Designing a minibinder for the C2 domain of Ras GTPase-activating protein 4B

A tryptophan sits in a loop beside arginine-bearing strands on the C2 domain of human Ras GTPase-activating protein 4B, the target of this 93-residue minibinder. Every statement about binding here rests on a prediction, with structures and outcomes alike computed rather than measured.

Target sequence: VQGEIHLRLEVWPGARACRLRCSVLEARDLAPKDRNGTSDPFVRVRYKGRTRETSIVKKSCYPRWNETFEFELQEGAMEALCVEAWDWDLVSRNDFLGKVVIDVQRLRVVQQEEGWF

Starting binder, the first lead: GRFSEEEKERIFEEMKEDLLEGGRQAMELENDKGITFIVSPRIYEGYLYVIVEEEDEYGEMTQLGVFEEPEEAVKNDEILRELVEKVDKVINQ

A model of the two together, with the target as the first chain:
């Protein structure tokens, strides 16, 4: 998979359960969709049946979104946070650009992580 | 007649709530065969799109339908309910 995505991940206690915050900051070196251009990337963040999507950044392999999504964690579940990059295309299907799978159990232990994935 | 009226009302309410916030959420729905579908309402370049995708066992998406309305449709409950009926038909055909 070509490209990297800059994420900030946080877990903290909430009123009833721990909360997870996923900040989708930017990406770099995303694969261009075709020989004549770049991609129109957006990101899906998925956790336990819930999906959030960033805005679409037109014609960029170095998009900046700076969007944050929160989820309520469920106790005792072993679950992944999935961060998927996609290329928007209404004429044909959206094309998959890449995926990062975050182990939520590990994230509960470290509580905060920021970096390129 | 595939989703119950209660289920369609819930889908309508979730779609409307999401669209009031700019259309940044997708709904994960399941048919009676256990197949997962992603329904994505999104406002883009003056239009409301509702995209229906099927997710396979490997996580790959197949686009089943794209429904398009002017973006003003987000304020029209009748049109939104018609979109929910179209989604139900595609998912449960």
């Amino acid at each position: 998979v070509q490209g990297e995505i800059h994420l900030r991940l946080e877990v903290w206690p909430g009123a009833r359960a721990c909360r997870l915050r996923c900040s989708v900051l930017e990406a770099r070196d995303l694969a261009p969709k075709d020989r004549n251009g770049t991609s129109d990337p957006f990101v899906r963040v998925r956790y336990k049946g819930r999906t959030r999507e960033t805005s679409i950044v037109k014609k960029s392999c170095y998009p900046r979104w700076n969007e944050t999504f929160e989820f309520e964690l469920q106790e005792g579940a072993m679950e992944a946070l999935c961060v998927e990059a996609w290329d928007w295309d209404l004429v044909s299907r959206n094309d998959f650009l890449g995926k990062v799978v975050i182990d939520v159990q590990r994230l509960r232990v470290v509580q905060q992580e920021e970096g390129w994935f | 007649g595939r989703f119950s009226e209660e289920e369609k009302e819930r889908i309508f309410e979730e779609m409307k709530e999401d669209l009031l916030e700019g259309g940044r959420q997708a709904m994960e729905l399941e048919n009676d065969k256990g197949i997962t579908f992603i329904v994505s309402p999104r406002i883009y370049e003056g239009y409301l799109y509702v995209i229906v995708e099927e997710e396979d066992e490997y996580g790959e998406m197949t686009q089943l339908g794209v429904f398009e309305e002017p973006e003003e449709a987000v304020k029209n409950d009748e049109i939104l309910r018609e979109l929910v009926e179209k989604v139900d038909k595609v998912i449960n055909q």

What happens with threonine in place of the binder's Gln25 and isoleucine in place of Glu28? In this first strand, Gln25 rests against target Arg52, while Glu28 forms a salt bridge with target Arg46, touches Gly49 and hydrogen-bonds to Thr51. Predicted affinity decreases sharply, and the starting design stays. The mutant cannot be placed reliably. Isoleucine can make neither of the glutamate's polar bonds, a likely cost, although threonine may contribute too.

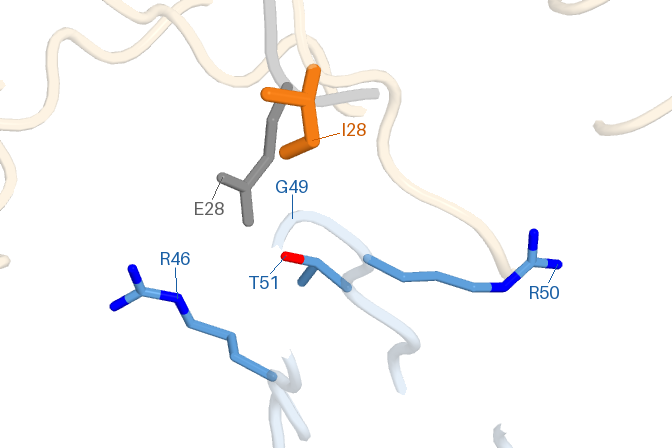
Isoleucine (orange) in place of binder Glu28 (gray), with target Arg46, Gly49 and Thr51 in blue. Here and below, any dashes link polar atoms that lie close in one sampled model; the text follows the consensus of the predictions, so the two can differ.

How does the binder fare with isoleucine in place of Arg42 and leucine in place of Tyr49? Arg42, in the second strand, pairs with target Glu53, hydrogen-bonds to the Thr54 backbone and lies against Ile56 and Trp88. The binder's third-strand Tyr49 touches target Trp88 and Leu90. The modelled interaction gets much weaker, leaving no dependable structure, and both swaps are dropped. These shorter hydrophobic side chains probably sacrifice both polar bonding and reach around the tryptophan.

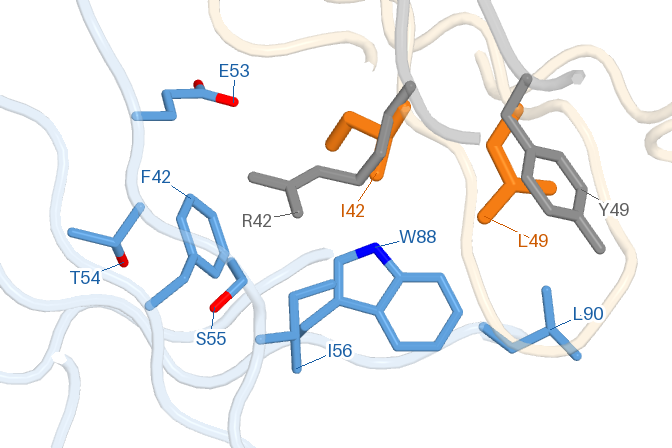
Isoleucine and leucine in place of binder Arg42 and Tyr49, near target Glu53, Ile56, Trp88 and Leu90.

What about methionine in place of binder Ala26 and aspartate in place of Glu28? Ala26 sits against target Thr51, their backbones hydrogen-bonded, and Glu28 reaches target Arg46. The result is a large decrease in predicted affinity, so the current lead stands. With the mutant's position uncertain, one can only infer that aspartate is too short despite keeping the charge, or that methionine crowds the paired strands.

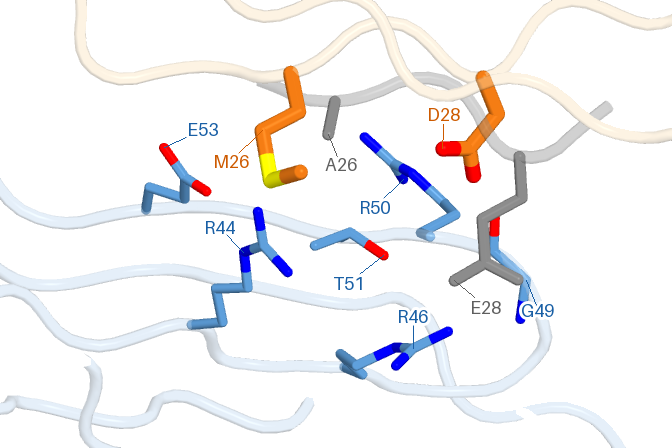
Aspartate and methionine in place of binder Glu28 and Ala26, near target Arg46, Thr51 and Glu53.

What follows from methionine in place of binder Gln25 and serine in place of Tyr44? Gln25 touches target Arg52, and the second-strand tyrosine lies across target Ile56, Lys58 and Trp88. This mutant is set aside with a far weaker modelled interaction. Its contacts cannot be read reliably, but serine is presumably too small to cover the same surface as an aromatic ring. Methionine's share is unknown.

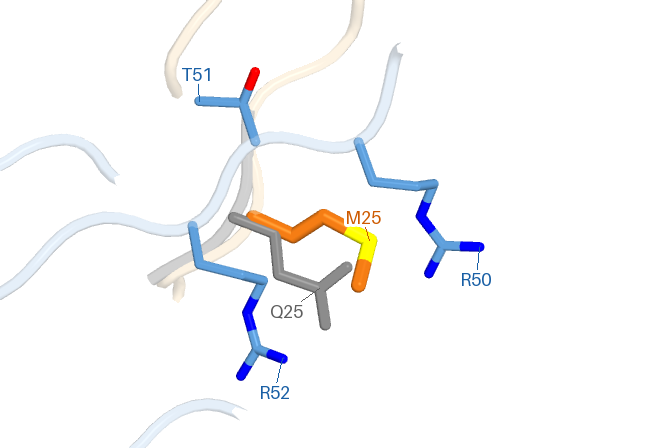
Methionine in place of binder Gln25, beside target Arg50, Thr51 and Arg52.

What is the effect of tyrosine in place of binder Ile38 and glutamine in place of binder Glu53? The second-strand isoleucine only grazes target Arg44 and Arg46, while the third-strand glutamate forms a salt bridge with that Arg44. Predicted affinity decreases, and neither swap is kept. No clear binding arrangement emerges. Glutamine has glutamate's length without its charge, which may matter, though the bulky tyrosine could also interfere.

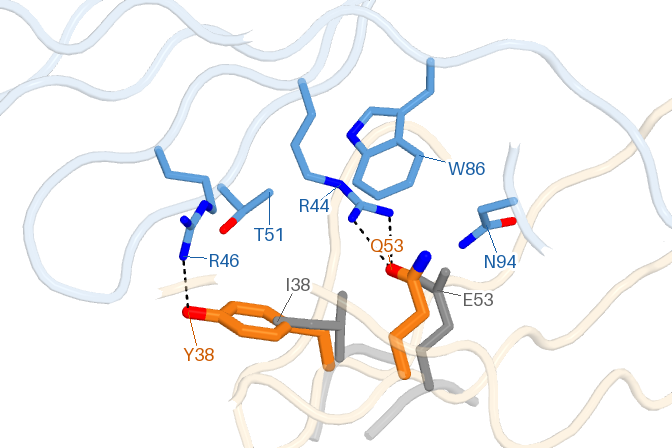
Tyrosine and glutamine in place of binder Ile38 and Glu53, near target Arg44, Arg46 and Trp86.

How do lysine in place of binder Arg24 and tyrosine in place of Gln25 compare with the current lead? First-strand Arg24 bonds backbone to backbone with target Glu53, touches Ser55 and pairs with Glu67, while Gln25 meets target Arg52. Predicted affinity is essentially unchanged, and the starting design remains the lead. Lysine keeps the backbone bond and salt bridge but leaves Ser55, and tyrosine still meets Arg52. Binder Ser40 gains a hydrogen bond to target Glu53, and binder Arg42 now touches target Phe42. Either positive side chain seems to suit Glu67.

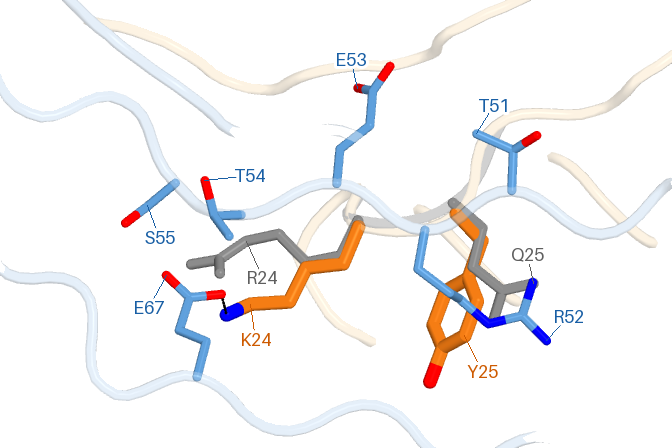
Lysine and tyrosine in place of binder Arg24 and Gln25, near target Arg52, Glu53, Ser55 and Glu67.

What if the binder has glutamate in place of Arg42, valine in place of Ile51 and lysine in place of Glu53? Arg42 pairs with the target's Glu53, third-strand Ile51 touches target Trp88, and the binder's Glu53 pairs with target Arg44. The modelled interaction gets far weaker, and all three swaps are discarded. There is no trustworthy complex to inspect, but both charge reversals would bring like charges together, so repulsion is a plausible cause.

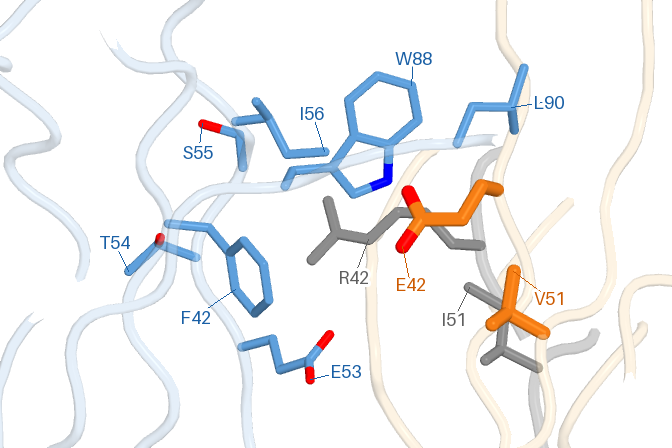
Glutamate and valine in place of binder Arg42 and Ile51, near target Glu53, Ile56 and Trp88.

Where do alanine in place of binder Glu28 and arginine in place of Glu45 take the design? Glu28 forms a salt bridge with target Arg46, and Glu45, in a binder loop, forms one with target Lys58. A steep decrease in predicted affinity leaves the current lead in place. The mutant finds no convincing position, perhaps because alanine removes one attraction while arginine turns the other into repulsion.

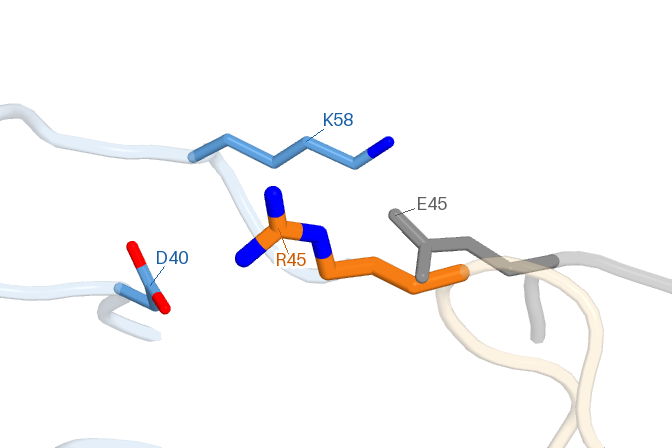
Arginine in place of binder Glu45, beside target Asp40 and Lys58.

What comes of lysine in place of binder Tyr44 and asparagine in place of Glu55? The tyrosine covers target Ile56, Lys58 and Trp88, and the third-strand glutamate pairs with target Arg46. The modelled interaction becomes much weaker, so neither swap survives. The geometry is unresolved, but lysine would trade a ring for a positive charge near Lys58, and neutral asparagine cannot sustain a salt bridge. Either could explain the loss.

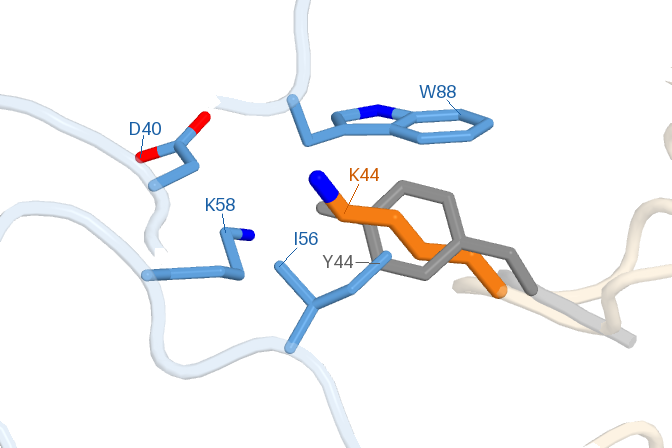
Lysine in place of binder Tyr44, near target Ile56, Lys58 and Trp88.

How does the binder respond to lysine in place of Glu9, arginine in place of Gln63 and aspartate in place of Glu85? The glutamates lie in its first and third helices without lasting target contact, while fourth-strand Gln63 rests on target Arg93. Predicted affinity increases, and this mutant becomes the current lead. Arg63 still rests on Arg93 and adds hydrogen bonds to target Asn94 and the backbones of Asp89, Leu90 and Ser92. Arginine's long reach and several donor groups suit a loop's carbonyl oxygens, making it the likeliest cause. The helix swaps remain out of contact, but their effects are not separated.

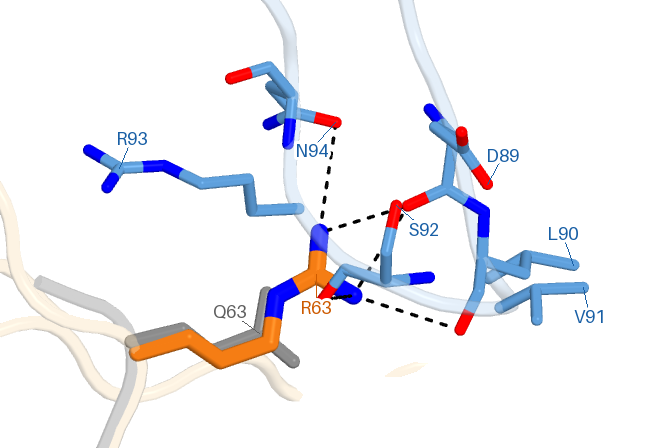
Arginine in place of binder Gln63, at the target loop from Asp89 to Asn94.

What changes with isoleucine in place of binder Gln25 and serine in place of Thr36? Gln25 leans on target Arg52, and second-strand Thr36 has no regular target partner. The modelled interaction gets stronger, and both swaps are carried forward. Ile25 keeps the Arg52 contact, Ser36 stays unengaged, and binder Ile38 now settles against target Arg44. Beta-branched isoleucine may steady the strand, but threonine is also branched and appears here in a poorly faring mutant, so the cause remains uncertain.

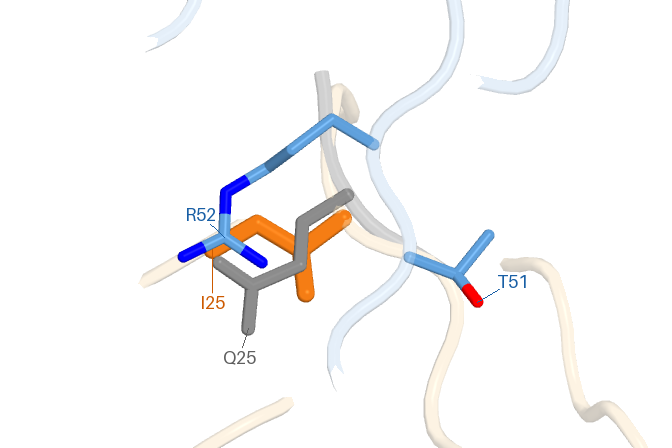
Isoleucine in place of binder Gln25, beside target Thr51 and Arg52.

What do arginine in place of binder Glu45 and tryptophan in place of Arg63 do? Glu45 pairs with target Lys58, and Arg63 hydrogen-bonds along the target loop from Asp89 to Asn94. Predicted affinity decreases greatly, and the current lead holds. The mutant has no reliable placement. Tryptophan probably cannot reproduce arginine's bonding network, and Arg45 would again face a positive charge, though neither swap is tested alone.

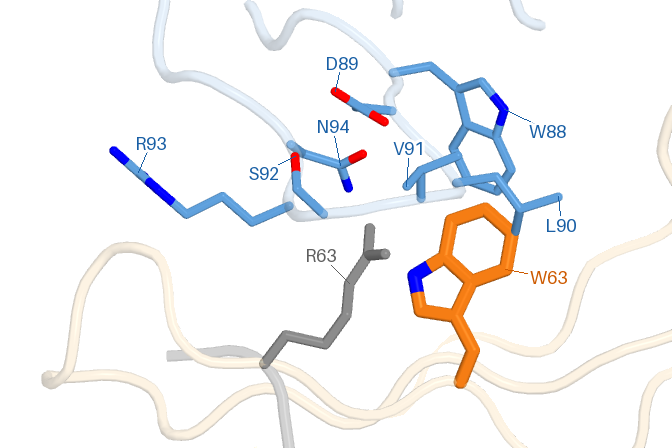
Tryptophan in place of binder Arg63, laid onto the earlier design's pose, with target Trp88 through Asn94.

What results from lysine in place of binder Arg24 and alanine in place of Pro41? In the current lead, Arg24 bonds to the backbone of target Glu53, pairs with Glu67 and touches Phe69, while the binder's second-strand proline makes no consistent contact. The modelled interaction gets much stronger, and the mutant takes over as lead. Lys24 keeps the salt bridge and lies along target Glu53, Thr54 and Ser55, and binder Tyr44 reaches target Leu90. The backbone bonds from binder positions 24 and 26 disappear, as do Ile25's contact with target Arg52 and Ser40's bond to target Arg44. Contacts alone hardly explain the gain. Lysine brought no net change alongside Tyr25, so removing proline may help by relaxing the strand, but no mutant isolates this.

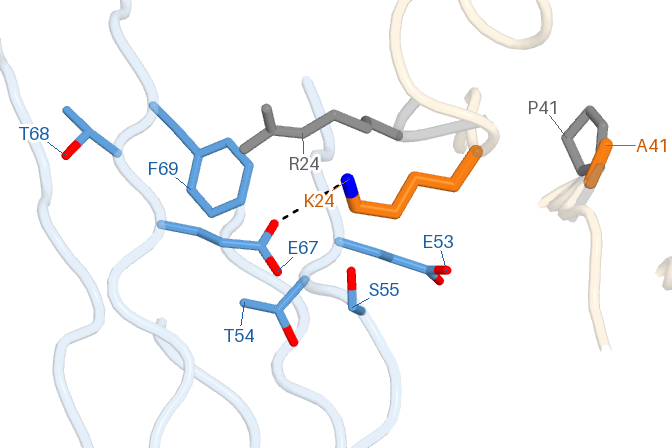
Lysine and alanine in place of binder Arg24 and Pro41, with target Glu53, Thr54, Ser55 and Glu67.

How does the binder do with valine in place of Glu28, tyrosine in place of Glu55 and histidine in place of Arg63? Both glutamates pair with target Arg46, and Arg63 bonds along the target loop. Predicted affinity decreases markedly, and the swaps are dropped. Val28 only brushes target Gly49 and Thr51, Tyr55 lies on target Arg46 and Trp86 and hydrogen-bonds to Glu84, and His63 retains a hydrogen bond only to target Ser92. Binder Glu60 gains a salt bridge with target Arg93, while Tyr44 leaves target Leu90. The new contacts apparently cannot repay the lost charge pairs and loop bonds.

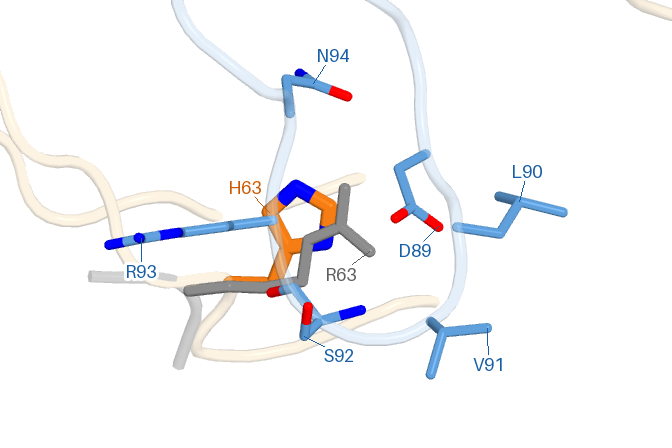
Histidine in place of binder Arg63, at the target loop from Asp89 to Asn94.

What happens with glutamine in place of binder Lys24 and alanine in place of Glu55, the salt-bridge partners of target Glu67 and Arg46 respectively? The current lead stays, since the modelled interaction gets far weaker. Gln24 keeps its contacts with target Glu53 through Ser55 but lacks the salt bridge, and Ala55 has no steady partner. Binder Glu28 sits less snugly on target Thr51, and Arg63 loses its bond to target Leu90. Contact without complementary charge seems insufficient.

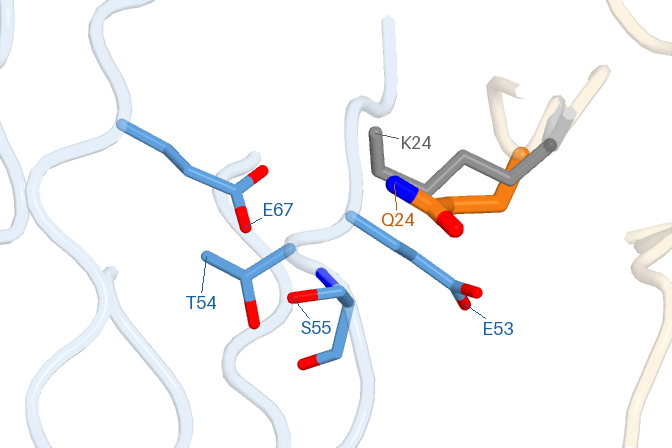
Glutamine in place of binder Lys24, near target Glu53, Thr54, Ser55 and Glu67.

What about methionine in place of binder Lys24 and aspartate in place of binder Glu53, which pair with target Glu67 and Arg44 respectively? Predicted affinity decreases by a wide margin, and the mutant is not kept. Met24 touches target Thr54 and Ser55 without a salt bridge, and Asp53 scarcely reaches Arg44. Binder Tyr44 and Arg63 lose their links to target Leu90, and Glu28 loosens against target Thr51. Charge at one position and length at the other may both matter.

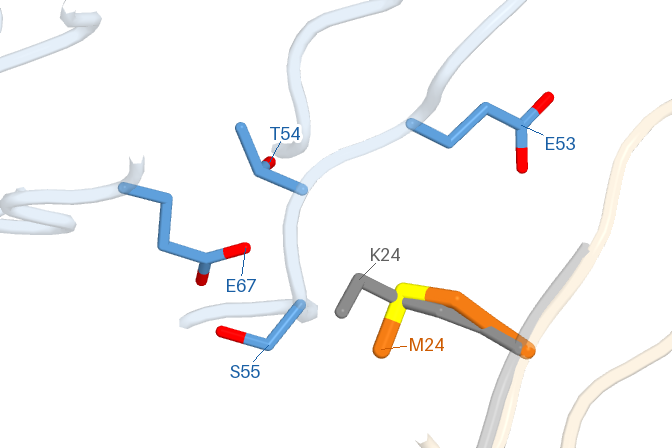
Methionine in place of binder Lys24, near target Glu53, Thr54, Ser55 and Glu67.

The best design overall carries Lys9, Lys24, Ile25, Ser36, Ala41, Arg63 and Asp85, and its predicted affinity is far above that of the start.

Final sequence: GRFSEEEKKRIFEEMKEDLLEGGKIAMELENDKGISFIVSARIYEGYLYVIVEEEDEYGEMTRLGVFEEPEEAVKNDEILRELVDKVDKVINQ

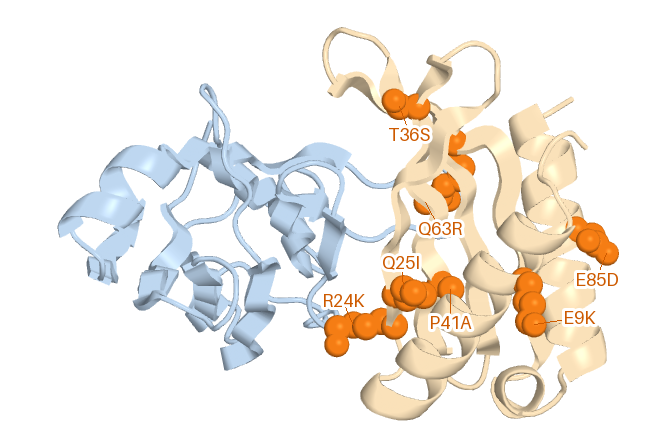
The final complex, with the target pale blue, the binder pale orange and side chains that differ from the start as orange spheres.

The predictions favor a binder whose charges complement the target's. Glutamates at binder positions 28 and 55 meet target Arg46, one at 53 meets Arg44, and one at 45 meets Lys58. Binder Lys24 and Arg42 answer target Glu67 and Glu53, while Arg63 supplies hydrogen bonds to the target loop from Asp89 to Asn94. Aromatic and hydrophobic side chains, the binder's Tyr44, Tyr49, Ile51 and Met61, cover the patch formed by target Ile56, Trp86, Trp88 and Leu90. Binder Ile25 and Ala41 accompany predicted gains, possibly through strand shape.

Although the swaps come in groups, the predictions consistently argue against neutralizing or reversing the paired charges, shortening the interface glutamates, shrinking the side chains around target Trp88, or putting a ring in place of binder Arg63.